# Redesigning a nanobody against a DUF7007 domain protein, round by round

The target, a DUF7007 domain-containing protein from uncultured Thiodictyon sp. (possibly one domain of it), has the sequence: MYDFKTFPTQGKTKTPWGDGSGYVIASGITLLTTESHGGIHVSDERLVEMPDVIRNLDPFAGRGWYEEHCDWALVAMAFPEHFSGEHCRAAIRTAHRWKNEVNWDAYLTDTAQGRLCAKKASQTAASMQP

The binder is a nanobody of 124 residues, which starts as: QVQLQESGGGLVQAGGSLKLSCTASGLTFLFVSMGWFRQIARKKREFVASIISIGGTTNYLDSVKGRFIISRDDAKNTLYLQMNSLKPEDTAVYYCAATRRLERVSSVEDYKYWGQGTQVTVSS

A model of the two together, with the target as the first chain:
């Protein structure tokens, strides 16, 4: 409903949940935290760059706002170049929440973004063996 | 709801090494900064090391810099402290802590969530 027009910045910043902190992950992609909540903001310009199957999903917190519980994983799946291999692995696991909306196996094999996400996730798997 | 559990403490000879782990539940590690603190008997908890959420910027207590290495595995929600060249003065209870702050996280007051601690004892 309401489109938040104030873009978050590095350091102290405003969020839809009040005052908080921001960390710019990449141009147009900002990690945000408040005392009790977190999320990722994606600018309108970067939203256009998302693969259609992801961009067409409606995040819980509104357009461009990807909350910390699950929605953040959509940003990592769409822009895996900006996330670590550990985050890509966690994002693939979390993305199963949308298994009825998106064929994630096809995404991970048939798209450039999906292949990169899978490659980065697999490059960290060996270091996680107990 | 949020739980932090340390492990890996024990008795080690001076000059030796030990690796602590801290497993978290109820948090998404991407959105938290993590720290290690220690408490020598009857003293206040002191900062040892911190690692910021994304980007991984670290900070260390001067007396452990170069000997201790903080790291995190965000896919496992696990924080580590590699402790090398241990000295008897490193003997303490070590605590894992987490905060949603993204900067300047070297004070006890900056951290909301705490583990129960693990004992490290360094013999001479």
């Amino acid at each position: 409903m309401y489109d938040f027009k104030t873009f978050p910045t590095q350091g102290k910043t405003k969020t839809p949940w009040g005052d908080g902190s921001g960390y710019v992950i990449a141009s147009g992609i900002t990690l945000l935290t408040t005392e009790s909540h977190g999320g990722i903001h994606v600018s309108d310009e970067r939203l256009v760059e998302m693969p259609d199957v992801i961009r067409n999903l409606d995040p819980f917190a509104g357009r461009g706002w990807y909350e910390e519980h699950c929605d953040w994983a959509l940003v990592a799946m769409a822009f895996p170049e900006h996330f670590s291999g550990e985050h890509c692995r966690a994002a693939i696991r979390t993305a199963h929440r949308w298994k009825n909306e998106v064929n994630w196996d096809a995404y991970l094999t048939d798209t450039a973004q999906g292949r990169l996400c899978a490659k980065k996730a697999s490059q960290t798997a060996a270091s996680m063996q107990p | 709801q949020v739980q932090l559990q340390e492990s890996g403490g024990g008795l080690v000879q001076a000059g030796g090494s030990l690796k602590l782990s801290c497993t978290a539940s109820g948090l998404t590690f991407l959105f938290v900064s993590m720290g290690w603190f220690r408490q020598i008997a009857r003293k206040k908890r002191e900062f040892v090391a911190s690692i910021i959420s994304i980007g991984g910027t670290t900070n260390y207590l001067d007396s452990v810099k170069g000997r201790f290495i903080i790291s995190r595995d965000d896919a496992k929600n696990t924080l580590y402290l590699q402790m090398n060249s241990l000295k008897p003065e490193d003997t303490a209870v070590y605590y894992c802590a987490a905060t949603r702050r993204l900067e300047r996280v070297s004070s006890v007051e900056d951290y909301k969530y705490w583990g129960q601690g693990t004992q490290v004892t360094v013999s001479s």

Both chains are numbered sequentially from their first residue, so nanobody numbers may differ from standard antibody schemes. Structures and binding effects alike are inferred by computation here; none has been observed in an experiment.

## Which surfaces meet at the start?

Q: What does the starting nanobody touch in the model?

A: It covers a mostly greasy patch on the target. Strand residues Y23, I25, L31, T33 and G38 to I40 lie beside the helix residues W72 and H87, with charged E68 at the edge. From CDR1, the binder's L30 sits against L31, W72 and H87, while its F31 reaches L31, T33, G38, G39, I40, E68 and W72. The side chain of T28 hydrogen-bonds to the backbone of E68 and touches W72. In CDR2, I54 rests on Y23 and I25. In CDR3, R100 forms a salt bridge with E68 and L102 lies over S21, G22, L31 and T33. Framework residues D73 to A75 add contacts with M128, H87, R89 and R93.

Each round below changes the parent sequence, meaning the best design so far. A change is carried forward only if the prediction improves.

## Round 1: F31L with R100W

Q: Does changing F to L at position 31 together with R to W at position 100 sacrifice binding strength?

A: Yes, a large part of the predicted strength is sacrificed, and the parent sequence stays. F31 gives broad aromatic contact across the strands and W72, and R100 pairs its positive charge with the target's E68. Neither replacement settles into a reliable modelled position. W carries no charge to answer E68, which may contribute, but the pair cannot show which substitution does the harm.

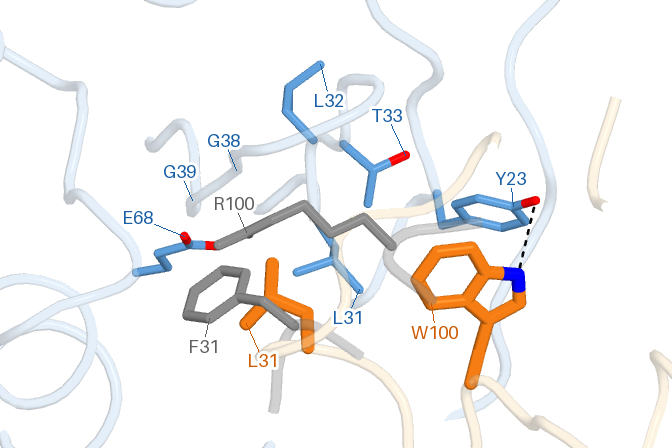
Close-up of F to L at 31 and R to W at 100, with old side chains gray, new ones orange and target residues including L31, T33, G38, G39 and E68 blue. Only one of the repeated predictions is pictured each time, with dashes for its possible hydrogen bonds; only those that persist from model to model count as bonds in the text.

## Round 2: L30F with L102K

Q: Estimate whether L to F at position 30, made with L to K at position 102, improves, impairs or maintains binding.

A: It likely impairs binding, and by a wide margin in the prediction, so neither substitution is kept. L30 touches the target's L31, W72 and H87, and L102 covers S21, G22, L31 and T33. The model places neither new side chain with confidence. A charged K is a doubtful replacement for a greasy L beside L31, though the share of each substitution is unresolved.

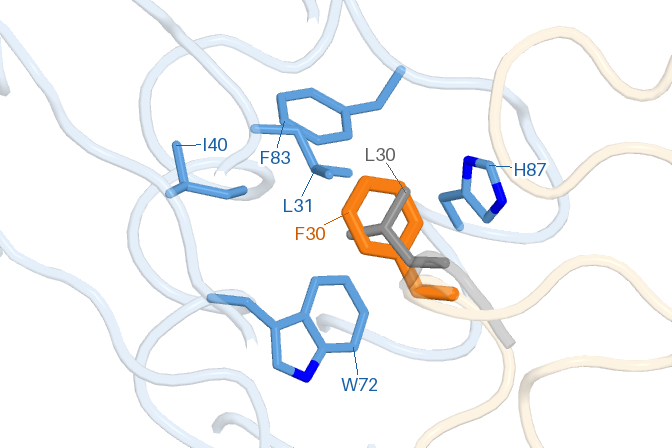
Close-up of L to F at 30, with the target's L31, I40, W72, F83 and H87.

## Round 3: F31Y

Q: Describe how the variant with F to Y at position 31 binds the target compared with the parent sequence.

A: It is predicted to bind far more weakly, and F31 remains. The two side chains differ only by a hydroxyl group, yet Y31 has no dependable placement among the residues F31 covers, from L31 and G38 to W72. A likely reason is that the added polar group fits poorly in such a greasy setting.

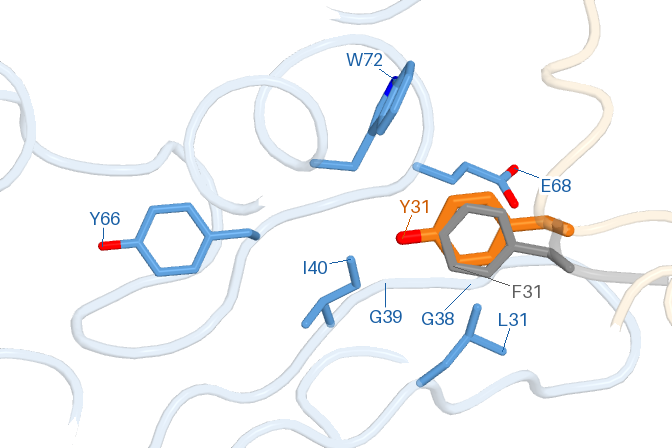
Close-up of F to Y at 31, with the target's L31, G38, G39, I40, Y66, E68 and W72.

## Round 4: L30V

Q: If the variant with V in place of L at position 30 were made, would it lose grip on the target?

A: Yes, its grip would be expected to loosen greatly, so L30 stays. V30 still meets the target's W72 and H87 but no longer reaches L31. Nearby, F31 loses T33 and I54 loses Y23, while T28 gains contact with E68 and I54 with H87. The shorter V probably fills the space less well, and the new contacts do not make up for it.

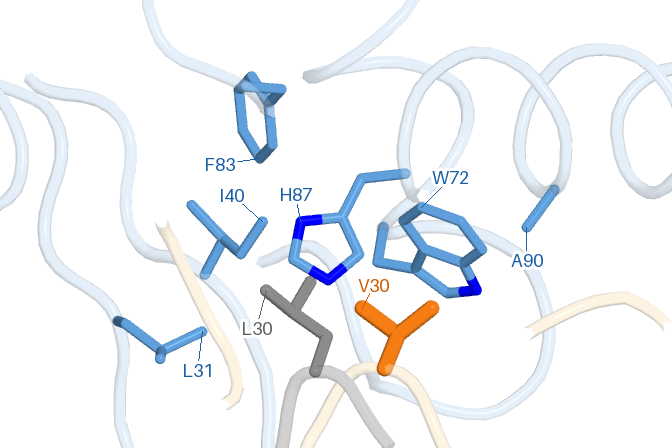
Close-up of L to V at 30, with the target's L31, I40, W72, F83, H87 and A90.

## Round 5: T28N with I54V

Q: Identify the impact of T to N at position 28, combined with I to V at position 54, on the binding strength of this binder.

A: Predicted binding strength decreases, and the parent sequence is unchanged. N28 keeps the side-chain hydrogen bond to the backbone of the target's E68 but drops T28's contact with W72. V54 holds on to Y23 and I25 and adds L31. The lost W72 contact may matter, but the two substitutions are not separated here.

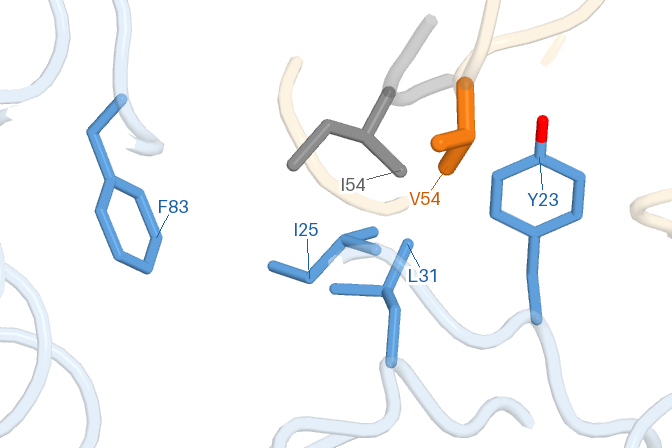
Close-up of I to V at 54, with the target's Y23, I25, L31 and F83.

## Round 6: L30A

Q: Kindly let me know what you would expect L to A at position 30 to do to the strength of binding, if anything.

A: Probably weaken it severely, according to the prediction, so L30 is retained. L30 bridges the target's L31, W72 and H87, whereas the position of A30 is uncertain in the model. A is much smaller, and it presumably leaves part of that greasy space empty.

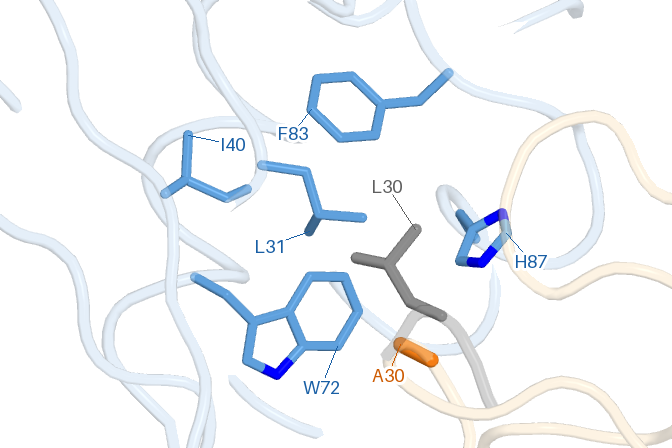
Close-up of L to A at 30, with the target's L31, I40, W72, F83 and H87.

## Round 7: F31L with S53A

Q: Does F to L at position 31, paired with S to A at position 53, sacrifice binding strength?

A: Yes, much of the predicted strength is sacrificed, and both original residues stay. S53 has no lasting contact with the target in the parent model, while F31 has many. Neither L31 nor A53 is placed reliably. Losing the aromatic ring of F31 is a plausible cause, but this pair alone does not prove it.

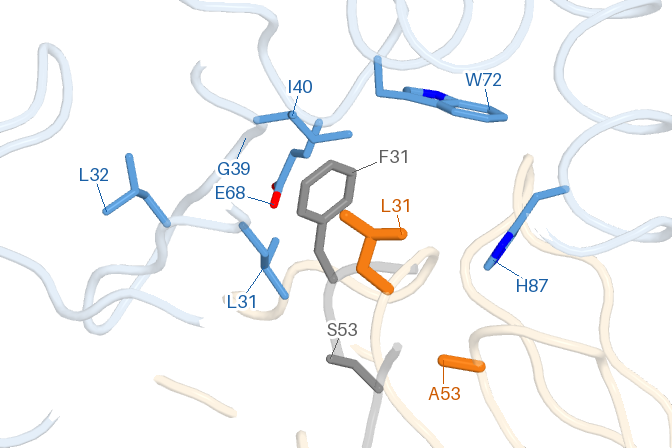
Close-up of F to L at 31 and S to A at 53, with target residues including L31, G39, I40, W72 and H87.

## Round 8: L102V

Q: Estimate whether L to V at position 102 improves, impairs or maintains binding.

A: It likely impairs predicted binding, so L102 is kept. L102 spreads over the target's S21, G22, L31 and T33, while V102 touches only Y23. The binder's L30 also loses L31, and F31 loses T33. The smaller V seems to cover this part of the strands less fully.

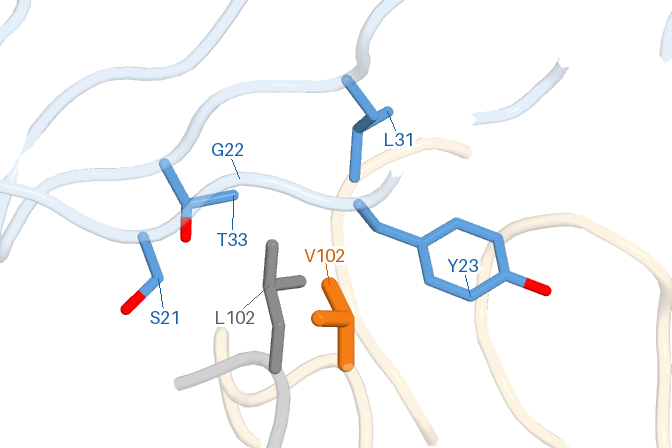
Close-up of L to V at 102, with the target's S21, G22, Y23, L31 and T33.

## Round 9: L30Y

Q: Describe how the variant with L to Y at position 30 binds the target compared with the parent sequence.

A: It is predicted to bind much more weakly, and L30 stays once more. The model cannot settle Y30 where L30 meets the target's L31, W72 and H87. Y is bulkier and carries a polar hydroxyl, either of which could make it a poor match for this space.

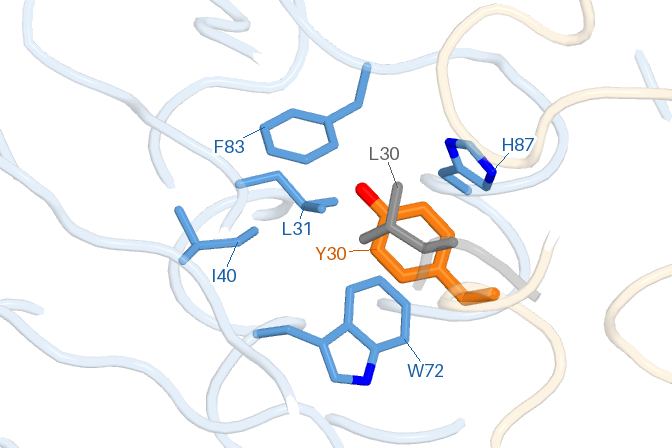
Close-up of L to Y at 30, with the target's L31, I40, W72, F83 and H87.

## Round 10: I54L

Q: If the variant with I to L at position 54 were made, would it lose grip on the target?

A: No, its grip would be expected to tighten, and L54 joins the parent sequence. I54 touches the target's Y23 and I25; L54 keeps both and adds F4, T6 and L31. The backbone of D74 also gains a hydrogen bond to E86, and R100 gains contact with T33, while L102 gives up L31. L has the same size and greasiness as I but a different shape, which appears to suit this pocket better.

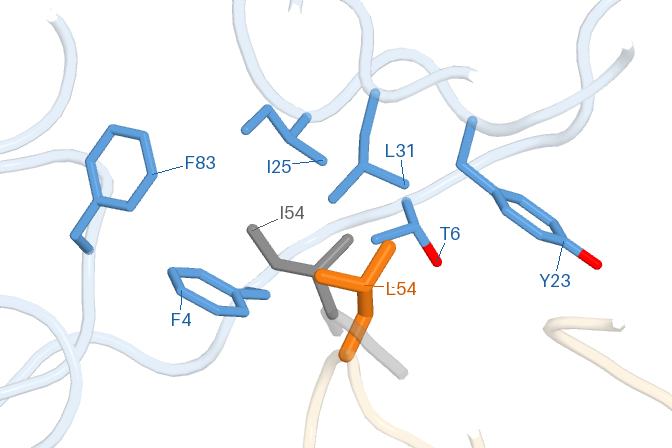
Close-up of I to L at 54, with the target's F4, T6, Y23, I25, L31 and F83.

## Round 11: L30M with V105L

Q: Identify the impact of L to M at position 30, together with V to L at position 105, on the binding strength of this binder.

A: Predicted binding strength decreases, so neither substitution is adopted. M30 stays against the target's W72 and H87 and gains F83, but it loses L31. R100 also loses its contact with T33. Position 105 has no lasting target contact before or after. The lost contacts may explain the drop, though the two substitutions are not tested apart.

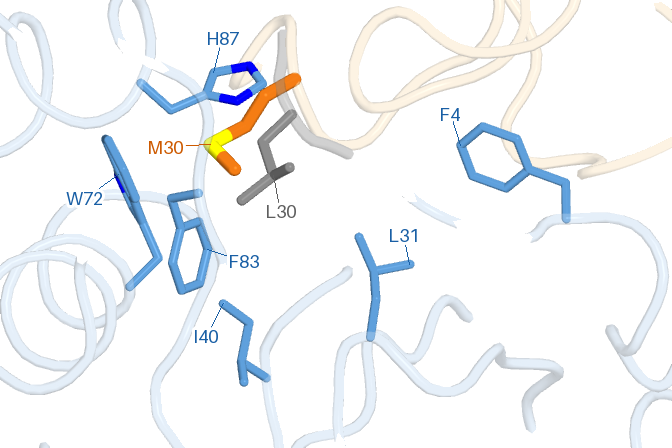
Close-up of L to M at 30, with the target's F4, L31, I40, W72, F83 and H87.

## Round 12: F31L

Q: Kindly let me know what you would expect F to L at position 31, on its own, to do to the strength of binding, if anything.

A: Probably weaken it greatly, in the prediction, so F31 remains. With no partner substitution, the loss here belongs to this one. L31 finds no trustworthy position where F31 spans the target's L31, T33, G38, G39, I40, E68 and W72. L is greasy too, so the missing aromatic ring is the likeliest reason.

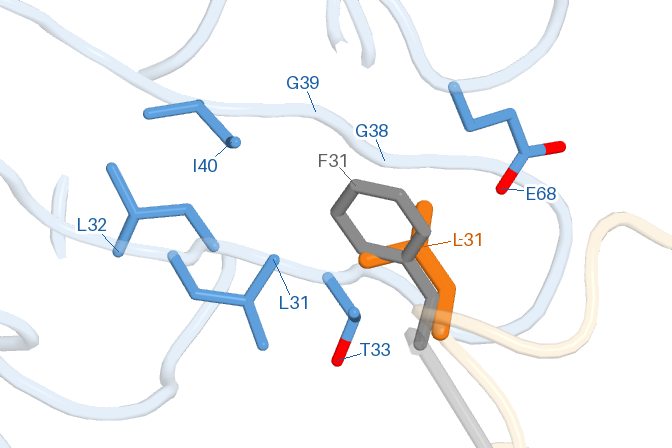
Close-up of F to L at 31, with the target's L31, L32, T33, G38, G39, I40 and E68.

## Round 13: L54V

Q: Does L to V at position 54 sacrifice binding strength?

A: Yes, a great deal of predicted strength is sacrificed, and L54 stays. V54 keeps the target's Y23 and L31 but loses F4, T6 and I25. The D74 backbone bond to E86 and R100's contact with T33 disappear as well, though L102 gains L31 and T33. The shorter V probably cannot fill the pocket that L54 occupies.

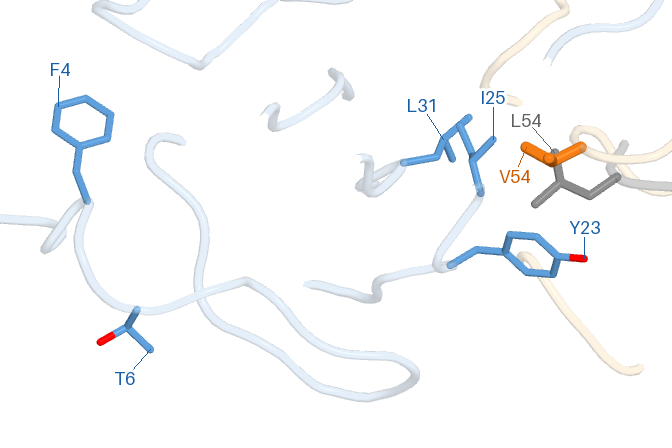
Close-up of L to V at 54, with the target's F4, T6, Y23, I25 and L31.

## Round 14: L54T

Q: Estimate whether L to T at position 54 improves, impairs or maintains binding.

A: It likely impairs predicted binding, and the parent sequence keeps L54. Of the five target residues L54 touches, T54 retains only Y23, and R100 again loses T33. T is both smaller and more polar than L, a reasonable explanation in greasy surroundings.

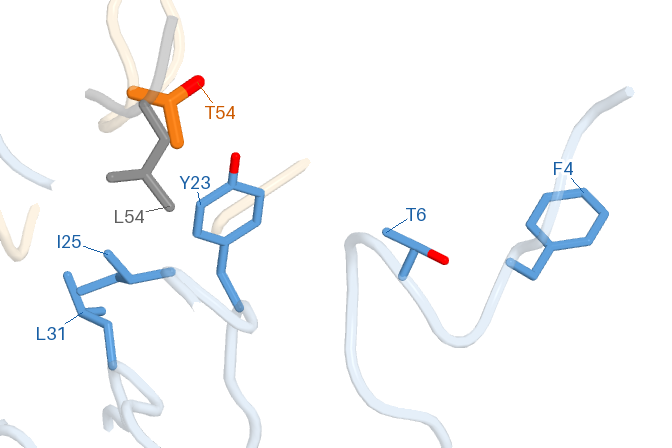
Close-up of L to T at 54, with the target's F4, T6, Y23, I25 and L31.

## Round 15: L54H

Q: Describe how the variant with L to H at position 54 binds the target compared with the parent sequence.

A: It is predicted to bind more weakly, so L54 is still preferred. H54 touches Y23 but not F4, T6, I25 or L31. L102 gains T33 as R100 loses it. H has ample size, so its polarity is the likelier problem.

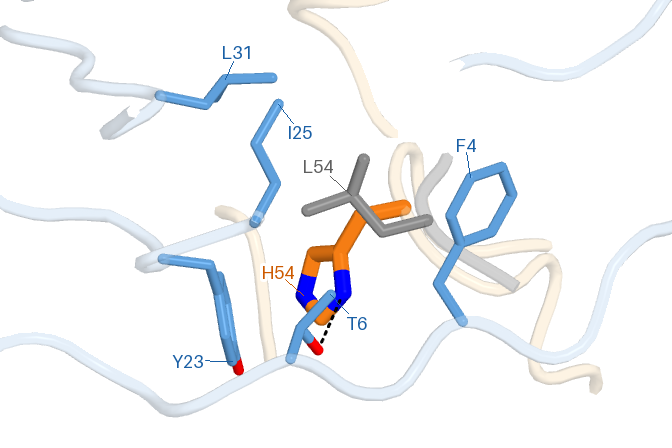
Close-up of L to H at 54, with the target's F4, T6, Y23, I25 and L31.

## Round 16: G55D with R104I

Q: If the variant with G to D at position 55 and R to I at position 104 were made, would it lose grip on the target?

A: No, its grip would be expected to tighten, and both substitutions enter the parent sequence. Position 55 only grazes the target's F4 before and after, and position 104 has no lasting contact either way. The changes lie elsewhere: the backbone of S53 gains a hydrogen bond to H87, D74 shifts from H87 towards E86, A75 gains A90, and R100 loses T33. These contacts do not clearly explain the gain, or show which substitution brings it.

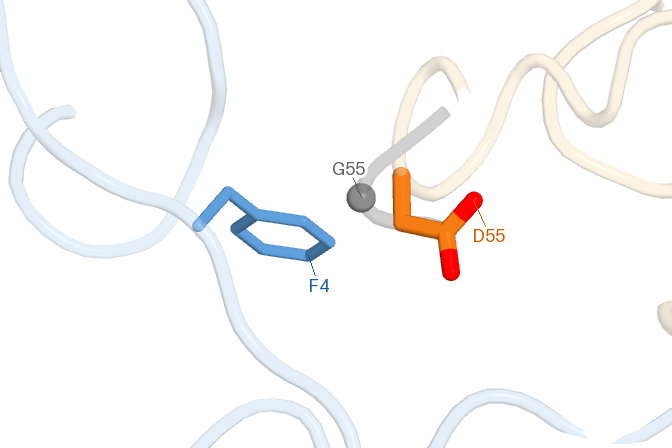
Close-up of G to D at 55, with the target's F4.

## Round 17: S53Y

Q: Identify the impact of S to Y at position 53 on the binding strength of this binder.

A: Predicted binding strength decreases sharply, so S53 stays. Y53 keeps the backbone hydrogen bond to the target's H87 and adds side-chain contact with it, while A75 loses R89. The extra contact plainly does not pay off; the bulk of Y may disturb its surroundings, but the contacts alone do not settle this.

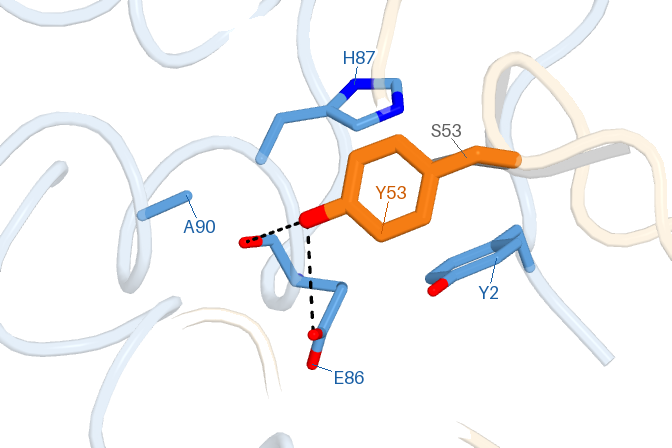
Close-up of S to Y at 53, with the target's Y2, E86, H87 and A90.

## The resulting design

Q: Which design comes out best?

A: The parent sequence from round 16, carrying I54L, G55D and R104I, is predicted to bind far better than the starting nanobody. Its sequence is: QVQLQESGGGLVQAGGSLKLSCTASGLTFLFVSMGWFRQIARKKREFVASIISLDGTTNYLDSVKGRFIISRDDAKNTLYLQMNSLKPEDTAVYYCAATRRLEIVSSVEDYKYWGQGTQVTVSS

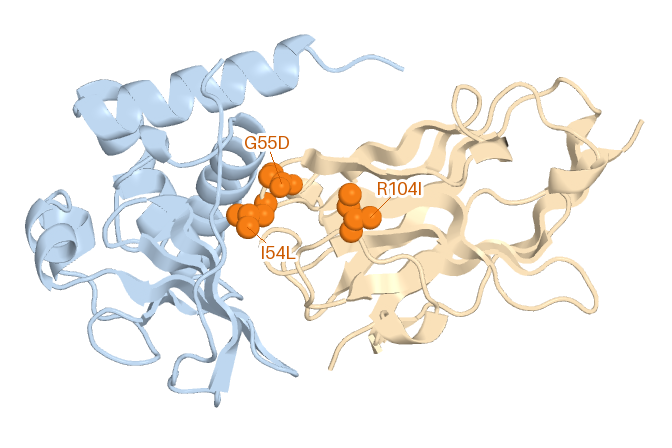
The whole final complex, with the target pale blue, the binder pale orange and the side chains that differ from the start shown as orange spheres.

## What does this target want from a binder?

Q: Which positions carry the interface, what should they hold, and what is best avoided?

A: The predictions favor a greasy core built from the binder's CDR1 and CDR2. Position 31 wants F: Y fails alone, and so does L, so both the ring and its lack of a polar group seem to matter. Position 30 wants L, since V, A and Y each cost a lot on their own; F and M also lose, but only in pairs. Position 54 wants L, which reaches F4, T6, Y23 and I25 in the final model and outranks I, V, T and H.

At position 102, L is favored over the smaller V, while K is tested only in a pair. R100 is worth keeping for its salt bridge with the target's E68, and T28 for its hydrogen bond there, although neither is tested alone. S53 should stay small, at least compared with Y. D55 and I104 are favored together, for reasons the contacts leave open.

What to avoid, then, is trimming or adding polarity to the greasy core, or assuming that an added contact will raise the predicted affinity. One spot still looks imperfect: the binder's D73 pairs with the target's R89, but D73 and D74 both lie close to E86, which has the same negative charge.